Mutations in a minibinder designed against dynein light chain Tctex-type 1

The target was dynein light chain Tctex-type 1 from Clupeocephala.

Target sequence: MTGMEDYQNGNEGSFNSEEAETVVKECIENVVGGDDYSQSQVNKWTASIVERCLTQLVKQGKPYKYMVTCAVMQKTGAGLHTANSCYWDTAMDGSCTVRWENRTMYCVVSVFAVTVA

Starting binder sequence: PIKVYTYALFYWRNKNGKDKYDSASPVVEVDDDDDDDYEEEIIYTFRDDNDGQIIVLKQTVIIPKR

Predicted complex (target, then binder):
């Protein structure tokens, strides 16, 4: 067989950030939809986004440990940015961060992955 | 006051094949009477009980008010 099939199987050693970003964006949109910021919903939203993202990532069947974070803030004239440094005992395989917003709020989700030894 | 709601979930699978999770949900509060940009570091520390691996995430939350 050619090495191209090995390439398809070789994703075990690298994190696909584009696939993860797609998963994350879909999770945010499915949980928040078109809703405006709601103080009563925000804790539920942050938990649901993270749980759905993680469920979808785990379904990919790759041998990773994951950490997923979500931060949500109401738009009040201020902005929101995050900068992340993730430290593992072993080398981190990869990460992605998705910045999302609508008219009333910001949402930032980060995924961190490390291969199970 | 400005509030940032967070949730973090660490996932691993133990040696018996069971899914394991650990979570944290800090809230960052910012005094909106201050014109200065606000910056805060959140440190998450998780421990995989299967092999003792320690995972530390340092998340810097930056809130530019201008």
């Amino acid at each position: 067989m050619t090495g191209m099939e090995d390439y398809q199987n070789g994703n075990e050693g690298s994190f696909n950030s584009e696939e993860a970003e797609t998963v994350v964006k879909e999770c945010i949109e499915n949980v928040v939809g078109g809703d405006d910021y709601s103080q009563s919903q925000v804790n539920k939203w942050t938990a649901s986004i993270v749980e759905r993202c993680l469920t979808q990532l785990v379904k990919q069947g790759k041998p990773y440990k994951y950490m997923v974070t979500c931060a949500v803030m109401q738009k009040t004239g201020a902005g929101l940015h995050t900068a992340n440094s993730c430290y593992w005992d072993t080398a981190m395989d990869g990460s992605c961060t998705v910045r999302w917003e609508n008219r009333t709020m910001y949402c930032v989700v980060s995924v961190f992955a490390v291969t199970v030894a | 006051p400005i509030k940032v709601y967070t949730y973090a979930l660490f996932y691993w699978r133990n040696k018996n094949g069971k899914d394991k999770y650990d979570s944290a949900s800090p809230v960052v509060e910012v005094d909106d009477d201050d014109d200065d940009d606000y910056e805060e570091e959140i440190i998450y520390t998780f421990r995989d009980d299967n092999d003792g691996q320690i995972i530390v995430l340092k998340q810097t939350v930056i809130i530019p008010k201008r």

All structures were modelled, and every statement about binding rests on a predicted score for the interface rather than on a measurement.

Step 1. R13F, in binder strand 1, was disfavored by the calculation relative to the starting design, which remained the reference. The arginine had only grazed target V58, and the phenylalanine made similarly marginal contact with target Y64. Elsewhere, binder Y11 lost its packing against target Y66, and binder Y21 no longer rested on target L54. The ring therefore seemed to disturb nearby contacts while adding little of its own.

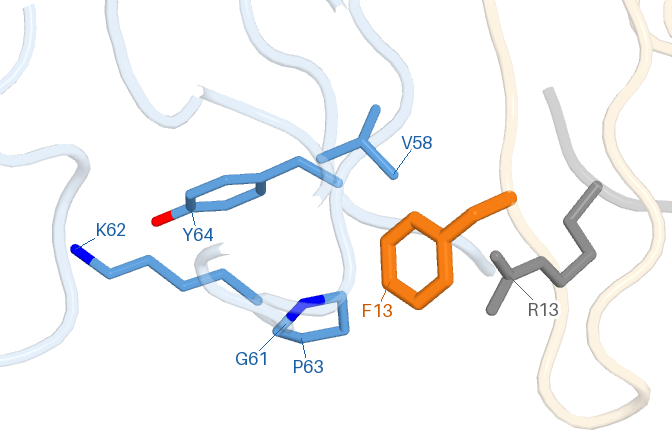
R13F, with the old side chain in gray, the new one in orange, and target V58, G61, K62, P63 and Y64 in blue. Each close-up shows one of several predicted models, with close polar atoms joined by dashes; a bond that most other predictions lack is treated as absent in the text.

Step 2. A8V, also in strand 1, was computed to be favorable and was carried into a new reference. The alanine had touched only T69 of the target sheet, whereas the valine kept that contact and also reached target M67. The added methyl groups probably filled spare room beside the methionine, and the preference of valine for β-strands may have helped.

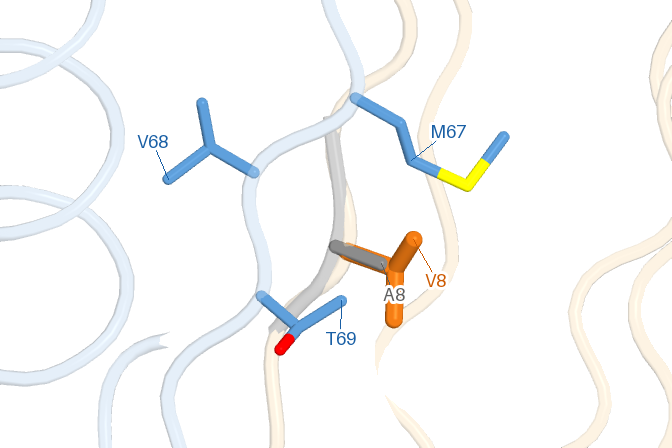
A8V beside target M67, V68 and T69.

Step 3. T60I, in strand 5, was neutral by the score and was not retained. Both residues formed a backbone hydrogen bond with target A83. That bond does not involve the side chain, and the more hydrophobic isoleucine found no new packing partner, which may explain the lack of effect.

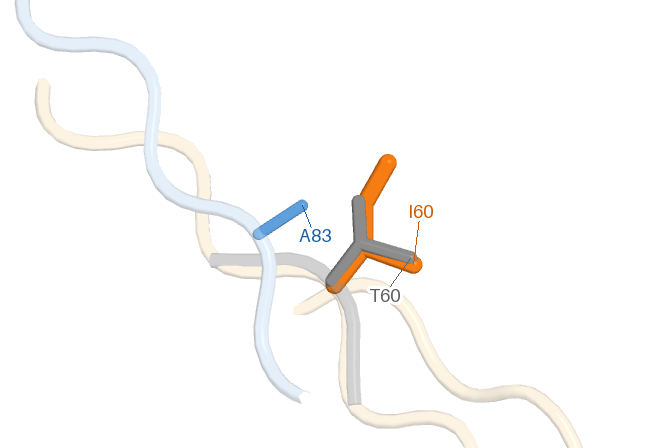
T60I opposite target A83.

Step 4. The calculation was essentially indifferent to Y5L in strand 1, so the tyrosine stayed. Leucine preserved the packing against V42 and N43 of the target helix and the backbone hydrogen bond with target V72. It gave up the hydrogen bond and packing with target Q39, and binder T6 lost contact with target A71. A smaller hydrophobic side chain appeared to supply most of what this position needed.

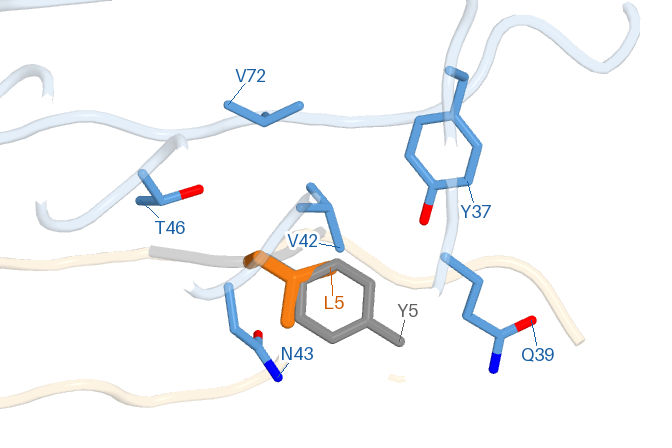
Y5L with target Y37, Q39, V42, N43, T46 and V72.

Step 5. I54T, in strand 5, scored about level with the reference and was not adopted. Isoleucine and threonine alike only brushed target Y87, suggesting that this side chain was peripheral enough to be either polar or nonpolar. Binder F10 also lost its packing against target M67, at no evident net cost.

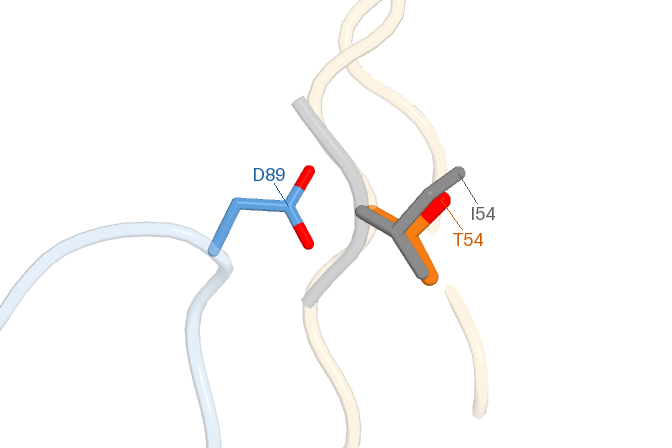
I54T near target D89.

Step 6. V4Y, in strand 1, was inferior by the score, and the reference stood. The valine had lain against target M73 and L80. The tyrosine kept L80 but exchanged M73 for target A71 and T82, while binder T6 gained a hydrogen bond to the backbone of target C70. The new contacts brought no net benefit, perhaps because a compact aliphatic group fitted between the methionine and leucine better than a large phenolic ring.

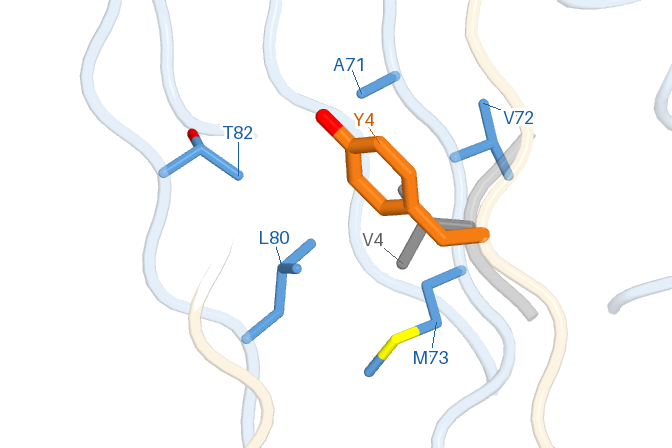
V4Y among target A71, V72, M73, L80 and T82.

Step 7. The strand 5 mutation Q59F was computed to be unfavorable and was dropped. The glutamine had both packed against and hydrogen-bonded to target N84, and the phenylalanine, which has no polar side-chain group, kept only the packing. Binder Y5 also lost its contacts with target Q39, and binder P64 its backbone hydrogen bond with target G79. Removing the polar partner of N84 was a plausible cause, although these more distant changes may have contributed.

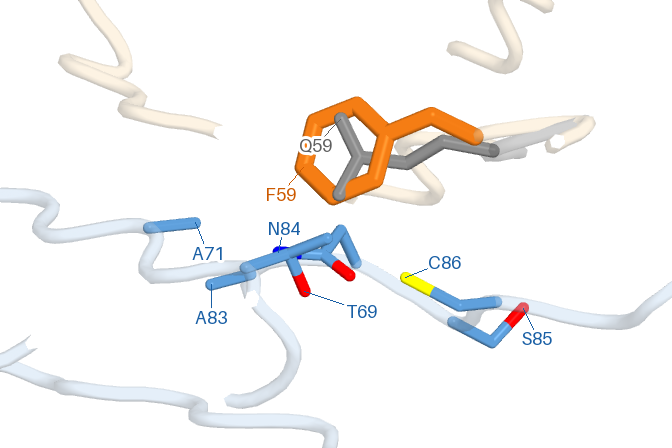
Q59F with target T69, A71, A83, N84, S85 and C86.

Step 8. L9R+V56T+I62T made no appreciable difference to the score and left the reference unchanged. In strand 1, R9 kept the leucine's packing against target V50 and L54 and its backbone hydrogen bond with target V68, and added packing and a salt bridge with target E51. In strand 5, T56 lost packing against target Y87 and T62 gained packing against target H81, each keeping its backbone hydrogen bond to that partner. The individual effects were either small or offset one another.

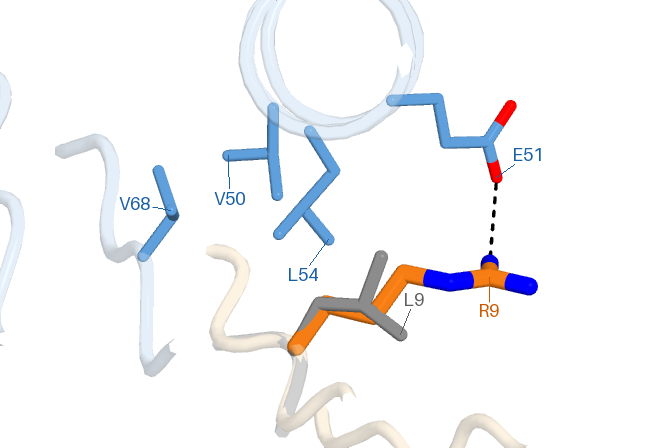
L9R, one of the mutations in this step, with target V50, E51, L54 and V68.

Step 9. L9R alone was likewise computed to be neutral and was not kept. The arginine again formed a salt bridge with target E51 while preserving the leucine's contacts, and binder Y7 gained a hydrogen bond to the same glutamate. The aliphatic stem of arginine apparently stood in for leucine along the target helix. The new polar interactions may only have repaid the cost of desolvating and ordering a long, charged side chain.

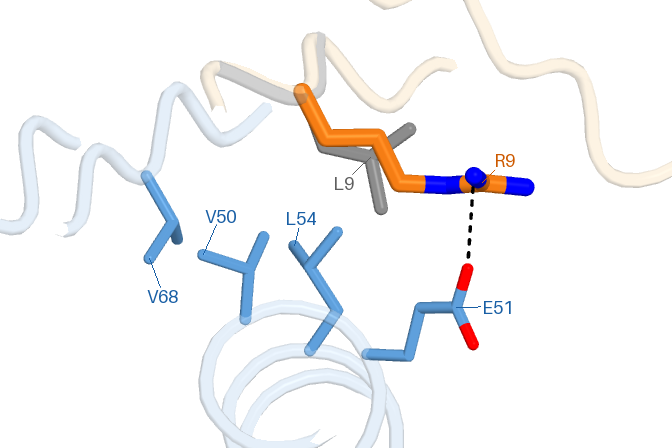
The single mutation L9R beside target V50, E51, L54 and V68.

Step 10. The calculation strongly disfavored L9F+F46L+P64M, and the set was discarded. F9 made the same contacts as the leucine, but L46 in strand 4 lost the packing that the phenylalanine had made with target M67. In the binder's terminal loop, M64 held on to target G79 but not H81. Packing also disappeared between binder V8, F10 and Y21 and target M67, W88 and L54, respectively. Thinner hydrophobic cover, notably over M67, was a likely cause, but no single mutation could be held responsible.

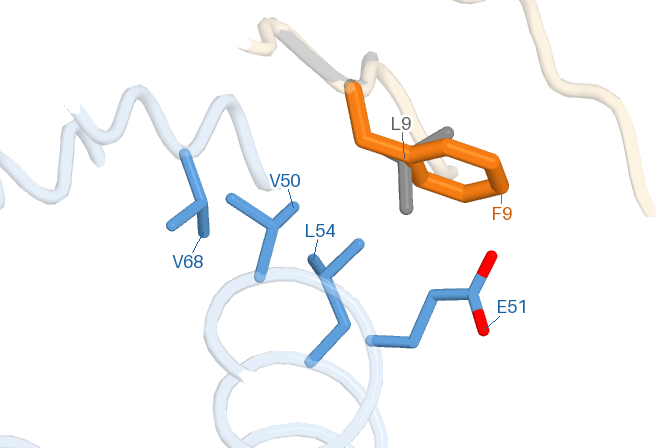
L9F with target V50, E51, L54 and V68.

Step 11. F10W+L57Y+K58D was far inferior by the score and was rejected. The binder could not be placed reliably on the target, so only the former contacts could be examined. Binder F10 had packed against target K65, M67 and W88, binder L57 against target M67, C86 and F112, and binder K58 had paired with the backbone of target S85. Larger rings may have crowded this mostly hydrophobic patch, and aspartate is a poor strand former, but these possibilities were not separated.

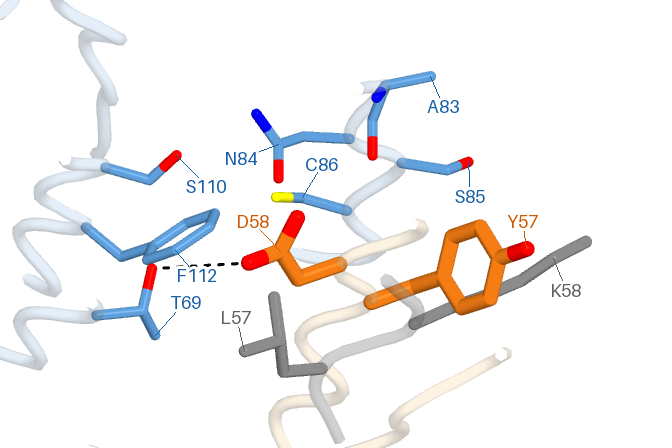
L57Y and K58D with target residues including N84, S85, C86 and F112.

Step 12. T6I+V56T+I62T was favored by the calculation, and all three mutations joined A8V in the reference. I6 in strand 1 packed against target A71, as the threonine had. T56 kept both its backbone hydrogen bond and its packing with target Y87, and T62 kept its backbone hydrogen bond with target H81. Binder L57 gained packing against target N84, while binder Y5 lost packing against target Q39. These small shifts did not clearly explain the gain. Because V56T+I62T had shown no benefit alongside L9R in step 8, a more hydrophobic contact with A71 was a reasonable guess, but T6I was not tested alone.

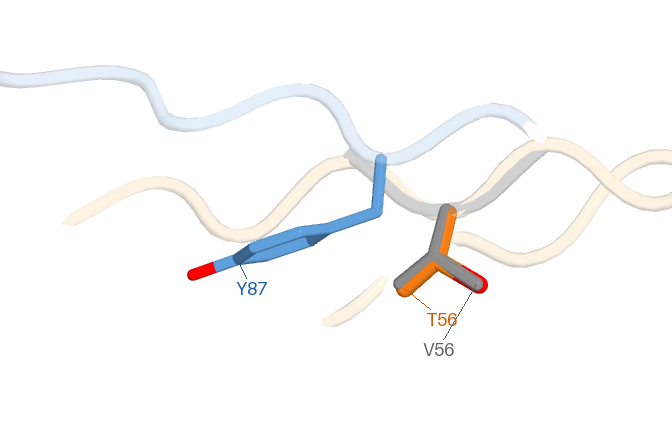
V56T next to target Y87.

Step 13. W12E+D51W+Q59S was computed to be highly unfavorable against the updated reference and was not carried forward. No dependable model of the complex resulted. In the reference, target K65 was met by packing from W12 in binder strand 1 and by a salt bridge from D51 in a binder loop, and binder Q59 hydrogen-bonded to target N84. The mutations may have dismantled the arrangement around the lysine, and serine may have been too short to reach the asparagine.

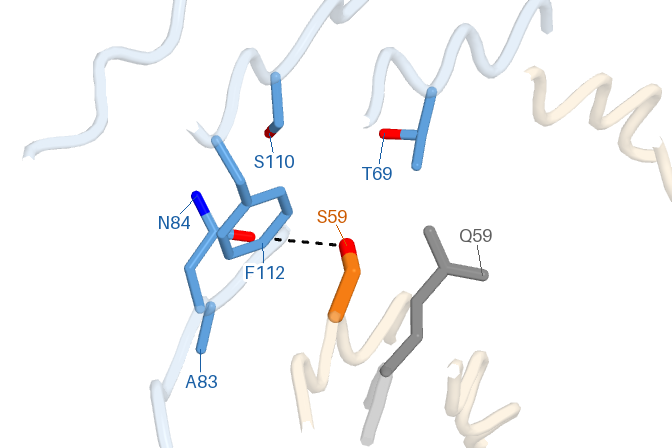
Q59S with target T69, A83, N84, S110 and F112.

Step 14. By the score, V8R+Y11F+K65R was markedly inferior, and the reference was retained. R8 still touched target T69 but lost the valine's contact with target M67. F11 preserved the tyrosine's contacts with target L54, V58 and Y66. The binder's own K65, in its terminal loop, had scarcely reached target A78, and R65 made no lasting contact. Binder Q53, I55 and L57 also lost packing against target D89, M67 and N84, respectively. A penalty for placing a long, charged side chain beside M67 would be consistent with step 2, although V8R was not isolated.

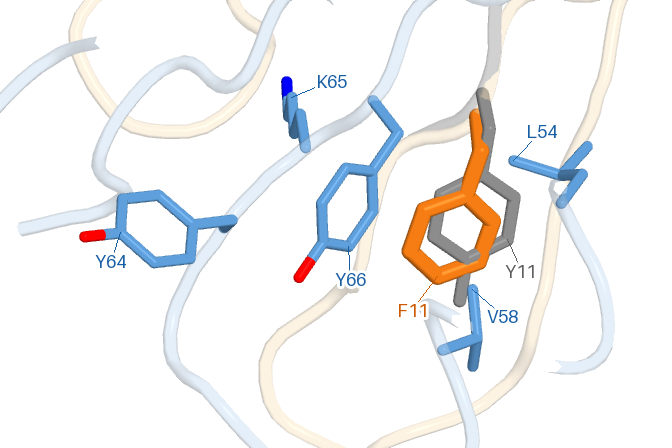
Y11F among target L54, V58, Y64, K65 and Y66.

Step 15. L9I+D51N+Q59R was heavily disfavored by the calculation and was set aside. The binder's position was too uncertain for new contacts to be assigned. D51N removed the charge that had paired with target K65, L9I altered the branching of a side chain lying on target V50 and L54, and Q59R replaced the partner of target N84 with a longer, charged residue. Any of these could have contributed.

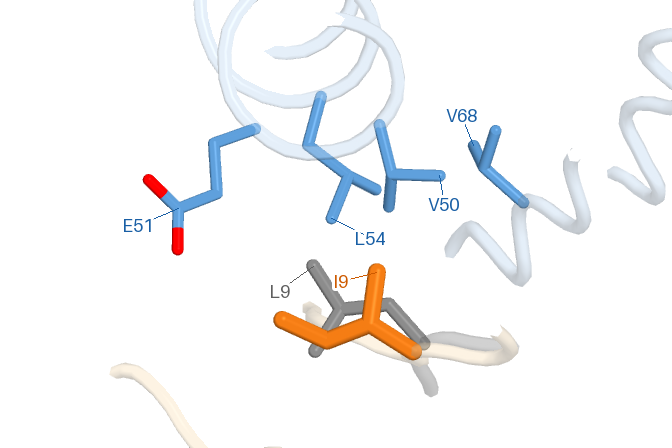
L9I beside target V50, E51, L54 and V68.

Step 16. I6G+F46Y+D51N was computed to be very unfavorable, leaving the reference in place. Again, no reliable binding geometry emerged. Glycine removed the side chain that had covered target A71 and may have loosened strand 1, tyrosine added a hydroxyl to the ring that had lain on target M67, and asparagine could not form the salt bridge with target K65. Every variant lacking binder D51 scored far below the reference, but each carried other mutations, so the importance of that aspartate remained an inference.

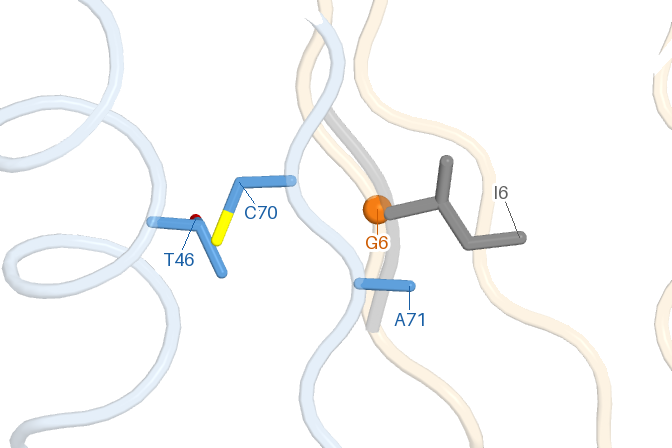
I6G with target T46, C70 and A71.

The best design overall was that of step 12, which carried T6I+A8V+V56T+I62T. It was far superior to the starting design by the score, and its interface was predicted with confidence.

Final binder sequence: PIKVYIYVLFYWRNKNGKDKYDSASPVVEVDDDDDDDYEEEIIYTFRDDNDGQIITLKQTVTIPKR

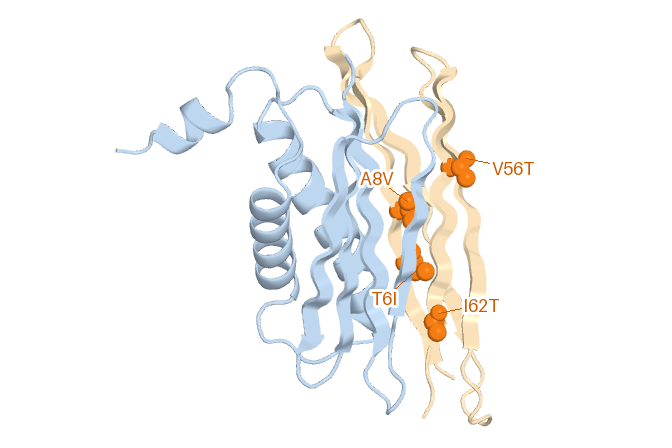
The whole final complex, with the target in pale blue, the binder in pale orange and the side chains that differ from the start as orange spheres.

Against this target, the predictions favor a binder that pairs two strands with the target backbone: positions 5, 7, 9 and 11 along target V72 to Y66, and positions 56, 58, 60 and 62 along target Y87 to H81. Over the target sheet they favor compact aliphatic side chains, with binder V4 on M73 and L80, V8 on M67 and T69 and, less certainly, I6 on A71. Binder F46, I55 and L57 complete the hydrophobic cover of target M67. Toward the target helix, positions 5, 7, 9 and 11 present sizeable nonpolar surfaces, with leucine tolerated at 5 and arginine at 9. The favored designs also keep polar partners, namely binder Q59 for target N84 and binder D48, D51 and Q53 for target K65, while positions 54, 56, 60 and 62 accept either threonine or a β-branched aliphatic residue. The predictions argue against tyrosine at 4 and phenylalanine at 13 or 59. On the weaker evidence of combined mutations, they also argue against placing charge or altered bulk around target M67, putting glycine or aspartate into the pairing strands, and removing the acidic side chain at binder position 51.